Mutating a nanobody against a cupin domain protein

The target is a cupin type-2 domain-containing protein from Aquificaceae.

Target sequence: MKVNLLKVPFDESRTRHTLAYDSKEARLVVFSMPPGSEVPPHTSPSRVLLYCAKGSGEFLKGKDWIAVEEGDVVACEPLEPHGMKASTPMIVVATIAPAP

Starting nanobody, numbered sequentially along the chain: QVQLVESGGGSVQAGGSLRLSCAASGSFSSLYALGWFRQAPGKEREGVAALFRISNVPYYANSVKGRFTVSLDNAKNTVYLQMNSLKPEDTALYYCAASSSKDLSDLYPGDYGYWGQGTQVTVSA

The two are predicted to dock like this:
Amino acid sequence: MKVNLLKVPFDESRTRHTLAYDSKEARLVVFSMPPGSEVPPHTSPSRVLLYCAKGSGEFLKGKDWIAVEEGDVVACEPLEPHGMKASTPMIVVATIAPAP
Amino acid sequence: QVQLVESGGGSVQAGGSLRLSCAASGSFSSLYALGWFRQAPGKEREGVAALFRISNVPYYANSVKGRFTVSLDNAKNTVYLQMNSLKPEDTALYYCAASSSKDLSDLYPGDYGYWGQGTQVTVSA
């Protein structure tokens, strides 16, 4: 199966959440974020890897907001707070393993 | 089919608290988002809070951040809205809503296909 994660729907005023792949072992969610939008701090029982596929902004890892640009990956431990802020139009691919 | 039944509405004084409950029946595992919307007389229905289950992300309207909390009890198939520090501007008919869509905008009513009947919340000055 092939999915182009850079061609997901984009809304100029709202963050969109697209379930791009789902299995017991792994889930991919794509966030398409307008500038200035955010995904608030939250946790997951699973390991989450956040990949900045386009644009720039910040990812939360624990208590630290880390500046990210296209190509950066931040890995979050189970139950570790994570989140996102978009500085530019930003596409983030979250890999969630295992699927919760 | 999914059926949503709200409860917990009522009248309170400004500064008070209420907890709304929404029991979901049917195919609960197929719901990717559950949340709360409200409509005041003469106004459009607006998003209040939602839990996006596929990424475990909560979202809140700016007007309720820090005062309202959405949560989910998976054992009871029930989503809650804890409303603290209530203001007269929070007076509205509150609806529970759910979505089986795999592609959602946060707090956009058009993405929600299942709706409860609503429970009234009235906040006196």

Every structure and binding outcome described here is computed rather than measured.

1. The first variant carries p.Phe52Ile in the binder's CDR2, where phenylalanine rests against target His17. The predicted consequence is strengthened binding. Isoleucine keeps that contact, while binder Val57 and Tyr59 reach target Pro40, although some CDR3 hydrogen bonds disappear. A smaller hydrophobic side chain may let CDR2 settle more closely. This variant becomes the parent sequence.

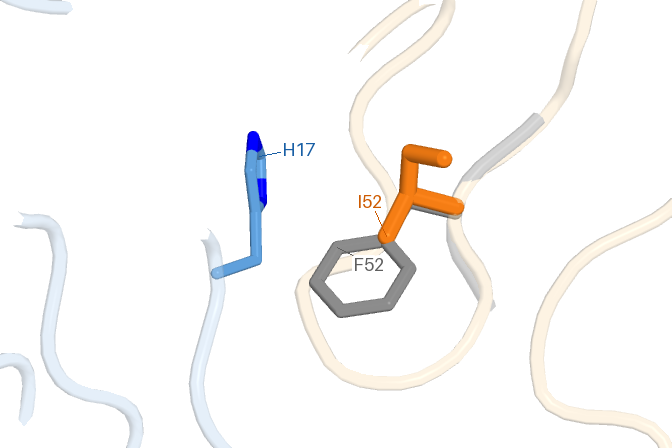
The p.Phe52Ile site with target His17, showing the old side chain in gray, the new one in orange and target residues in blue. Dashes in these pictures mark polar contacts in a single prediction; the description keeps to bonds found in a majority of the models.

2. The mutation p.Ser55Ala removes a CDR2 hydroxyl from a residue that hydrogen-bonds to target His17 and touches Phe31. The binder bearing it is predicted to stick better than the parent sequence. Alanine gives up the hydrogen bond but contacts both Val29 and Phe31 of the target, whose greasy strand surface probably suits a small nonpolar group. The mutation is carried forward.

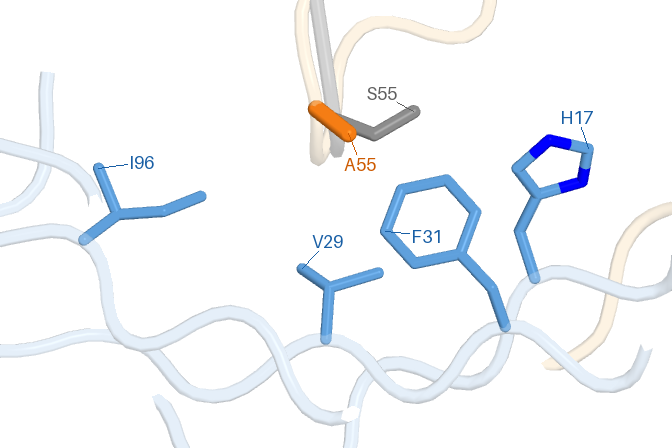
The p.Ser55Ala site with target His17, Val29, Phe31 and Ile96.

3. In CDR3, p.Ser105His replaces a serine lying against target Arg14 and Arg16. Predicted affinity turns out essentially unchanged. Histidine keeps both neighbors and reaches target Asp11, and the binder's loop gains backbone hydrogen bonds. These additions bring no evident benefit, so serine stays.

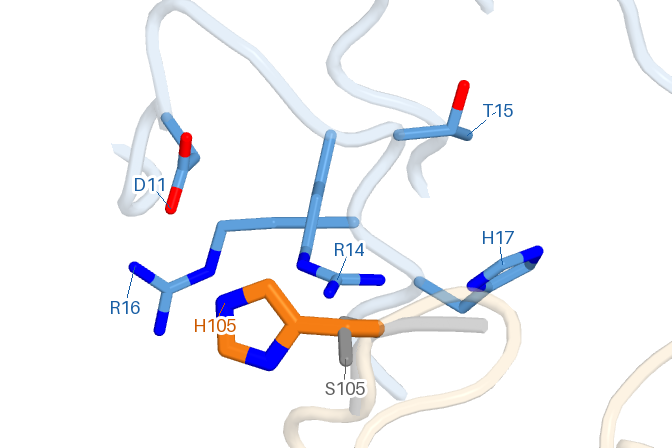
The p.Ser105His site with target Asp11, Arg14 and Arg16.

4. In CDR1, p.Tyr32Phe takes the hydroxyl off a ring that leans on target Leu19. The expectation is that this leaves binding about the same. Phenylalanine makes the same contact, suggesting that the hydroxyl contributes little. The parent sequence keeps tyrosine.

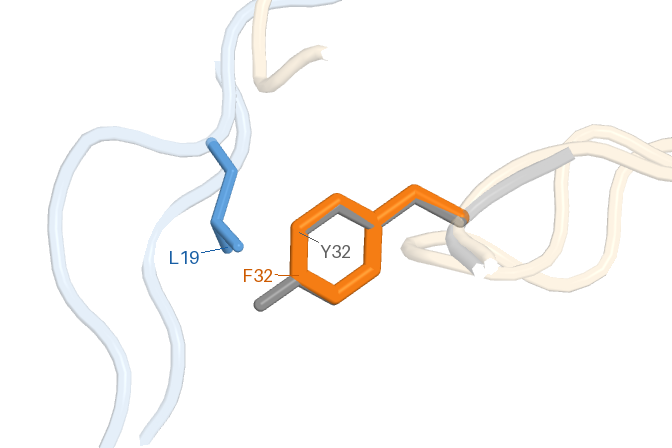
The p.Tyr32Phe site with target Leu19.

5. The mutation p.Tyr59His alters a CDR2 residue that hydrogen-bonds to target His17 and lies against both His17 and Pro40. In the model, it yields a far looser binder. Histidine preserves the His17 interactions, but neither it nor binder Val57 now touches Pro40. Tyrosine's larger ring probably helps hold this target loop against CDR2, and it is retained.

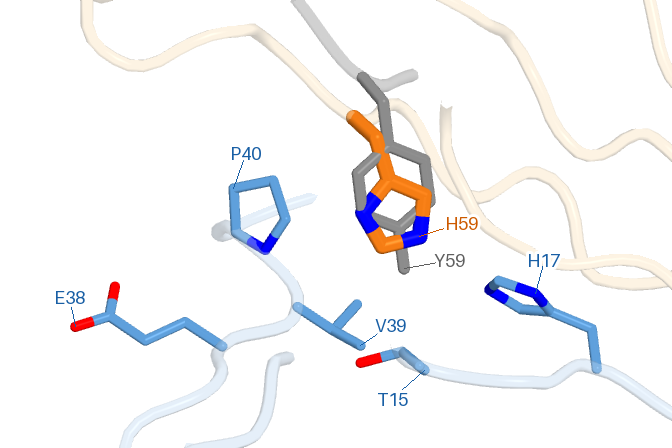
The p.Tyr59His site with target His17, Val39 and Pro40.

6. With p.Asp103Ser, CDR3 gives up an aspartate that touches target Pro9 and holds Arg16 through a salt bridge and a backbone hydrogen bond. The computed consequence is preserved binding. Serine loses Pro9 but keeps the backbone bond and offers Arg16 a side-chain hydrogen bond, which may compensate for the missing charge. The parent sequence is unchanged.

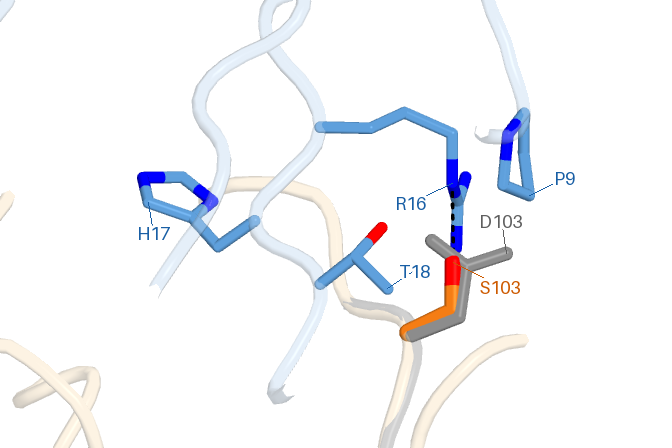
The p.Asp103Ser site with target Pro9 and Arg16.

7. The mutation p.Ala55Tyr puts a large ring where the CDR2 alanine meets target Val29 and Phe31. This binder is predicted to stick far worse than the parent sequence. Tyrosine extends among target Phe31, Val39, His42, Met84, Ala94 and Ile96, but binder Asn56 loses its hydrogen bond to the target's Thr43 backbone, and binder Ile54 leaves His17. Accommodating the ring probably displaces the loop, so alanine remains.

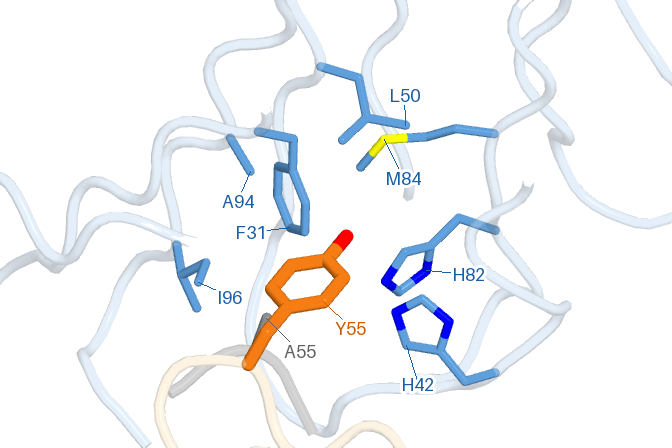
The p.Ala55Tyr site with target Phe31, His42, Met84, Ala94 and Ile96.

8. Next, p.Ser105Trp enlarges the CDR3 serine beside target Arg14 and Arg16. Modelled affinity turns out lower. Tryptophan keeps those contacts and spreads over target Phe10, Asp11 and Thr15, so the contacts do not explain the decline. Its bulk may be awkward in this largely polar patch, and the variant is set aside.

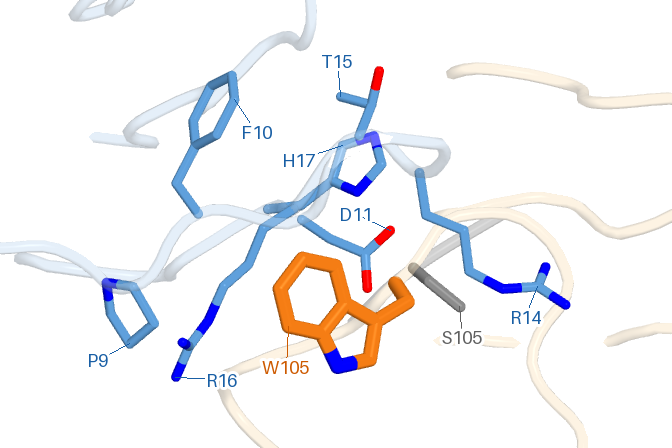
The p.Ser105Trp site with target Phe10, Asp11, Arg14, Thr15 and Arg16.

9. The mutation p.Ser105Asn offers an amide in place of the same serine, next to target Arg14 and Arg16. The prediction is that it weakens binding. Asparagine adds a hydrogen bond to target Asp11, while binder Tyr108 loses contact with Arg14. Whether that shift causes the decline is unclear, but again reaching Asp11 brings no reward. Serine is kept.

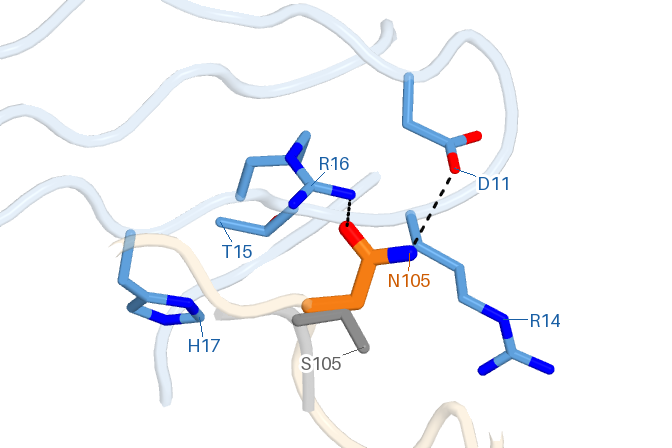
The p.Ser105Asn site with target Asp11, Arg14 and Arg16.

10. With p.Ser105Asp, a negative charge replaces the serine that contacts target Arg14 and Arg16. This yields a much looser binder in the prediction. Aspartate forms a salt bridge with Arg16 but also sits close to target Asp11. Repulsion between the acids probably outweighs the bridge, which would explain why the similarly shaped, neutral asparagine costs less. The mutation is dropped.

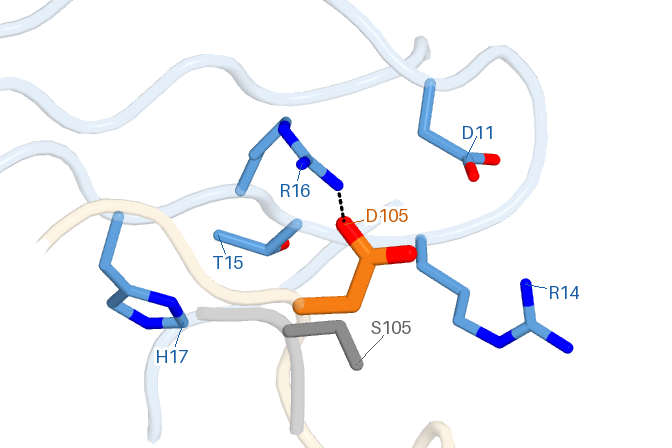
The p.Ser105Asp site with target Asp11, Arg14 and Arg16.

11. Farther along CDR3, p.Asp111Asn neutralizes a residue that forms a salt bridge with target Arg16. The expected consequence is preserved binding. Asparagine makes no lasting contact with the target, so this bridge seems dispensable, perhaps because binder Asp103 still pairs with the same arginine. The parent sequence retains Asp111.

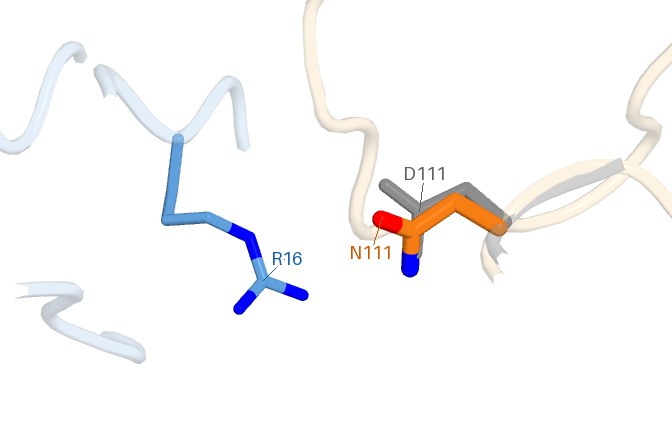
The p.Asp111Asn site with target Arg16.

12. The mutation p.Ile52Gln makes polar the CDR2 residue resting against target His17. The resulting binder is predicted to stick much worse than the parent sequence. Glutamine only grazes His17, and binder Ile54 loses contact with it too. Since both phenylalanine and isoleucine maintain the contact, this position appears to need hydrophobic surface. Isoleucine stays.

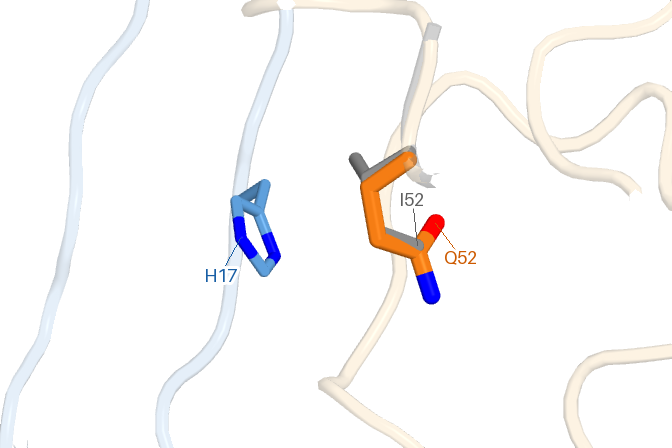
The p.Ile52Gln site with target His17.

13. In CDR3, p.Tyr108Gly removes a ring lying against target Arg14. Computed affinity turns out higher. Glycine scarcely reaches Arg14, but binder Asp106 now contacts it and hydrogen-bonds to the target's Thr15 backbone through both its main chain and side chain. Extra room or flexibility probably lets Asp106 move into place. This variant becomes the parent sequence.

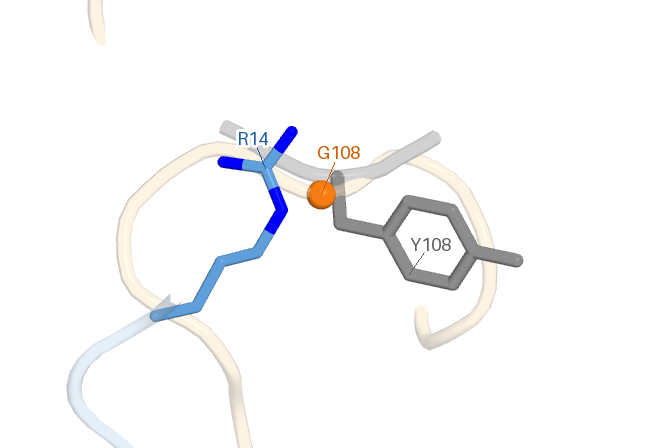
The p.Tyr108Gly site with target Arg14.

14. The mutation p.Tyr59Arg substitutes a flexible, charged chain for the CDR2 ring that spans target His17 and Pro40. The prediction is that it greatly weakens binding. Arginine touches Pro40 and hydrogen-bonds to the target's Glu38 backbone but abandons His17, and binder Val57 again loses Pro40. Taken with the histidine variant, this suggests that tyrosine is valuable because it engages both sites at once. It is retained.

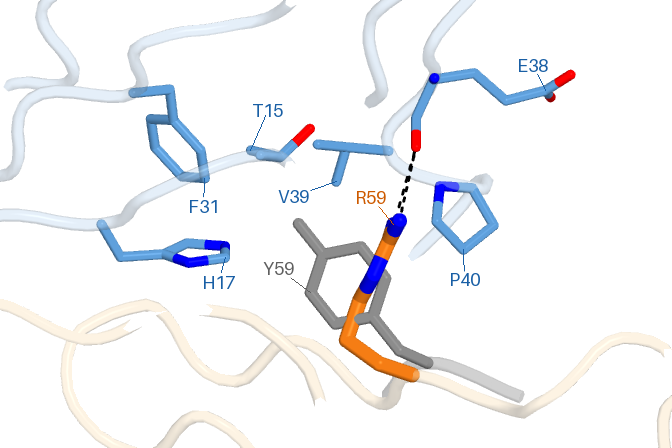
The p.Tyr59Arg site with target His17, Glu38 and Pro40.

15. With p.Val57Thr, a hydroxyl replaces a methyl on the CDR2 valine nestled among target Phe31, Val39, Pro40 and His42. The mutation yields a looser binder in the model. Threonine keeps Val39 and His42 but loses Phe31 and Pro40. Because the side chains are similar in shape, polarity in a mostly hydrophobic setting is the likely cause. Valine remains.

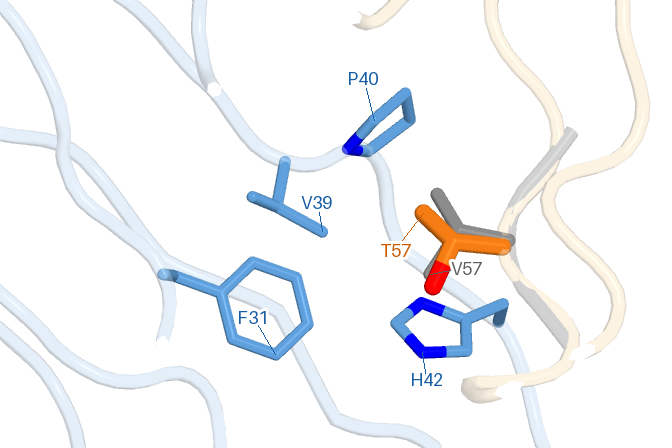
The p.Val57Thr site with target Phe31, Val39, Pro40 and His42.

16. The mutation p.Leu107Ile moves the branch point of a CDR3 side chain that only brushes target Arg14. The predicted consequence is weakened binding. Isoleucine makes equally faint contact, so the interface offers no explanation, though branching nearer the backbone might disfavor the loop's bound shape. Leucine is kept.

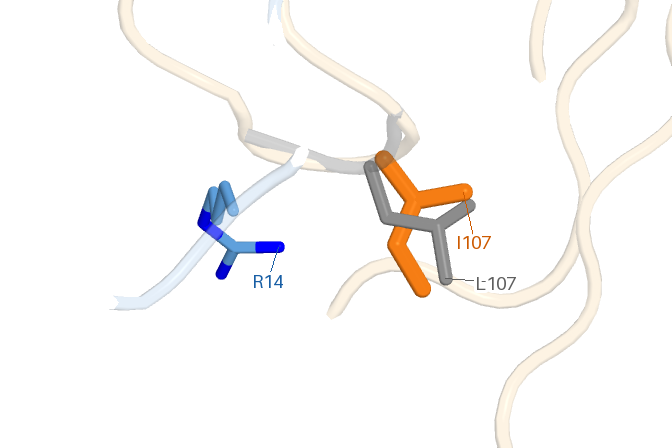
The p.Leu107Ile site with target Arg14.

The best design overall is variant 13, which combines p.Phe52Ile, p.Ser55Ala and p.Tyr108Gly. It is predicted to bind far better than the starting nanobody, and its interface is modelled with confidence.

Final sequence: QVQLVESGGGSVQAGGSLRLSCAASGSFSSLYALGWFRQAPGKEREGVAALIRIANVPYYANSVKGRFTVSLDNAKNTVYLQMNSLKPEDTALYYCAASSSKDLSDLGPGDYGYWGQGTQVTVSA

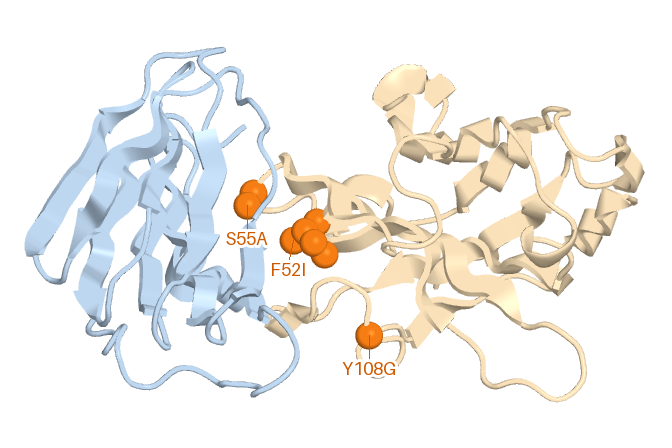
The whole final complex, with the target in pale blue, the binder in pale orange and side chains that differ from the start as orange spheres.

Against this target, the predictions favor a closely fitted, largely hydrophobic CDR2. That means isoleucine at binder position 52 against target His17, a small nonpolar residue at 55 by Phe31, valine at 57 among Phe31, Val39, Pro40 and His42, and tyrosine at 59 spanning His17 and Pro40. Binder Ile54 and Asn56, neither varied here, add contacts with target Leu19 and Val29 and a hydrogen bond to the Thr43 backbone, respectively. In CDR1, either tyrosine or phenylalanine at 32 serves against Leu19.

In CDR3, the favored design uses the backbones of binder Lys102, Leu104 and Asp106 to hydrogen-bond with target Leu19, His17 and Thr15. Glycine at 108 appears to help Asp106 engage Arg14 and Thr15, while serine or histidine suits 105 and leucine is preferred to isoleucine at 107. Either salt bridge to target Arg16, from binder Asp103 or Asp111, can be given up individually at little predicted cost.

The predictions argue against polar replacements at binder positions 52 and 57, a large ring at 55, and histidine or arginine at 59. At 105 they disfavor tryptophan, asparagine and especially a negative charge beside target Asp11. Side chains that simply touch more of the target do not reliably improve predicted binding.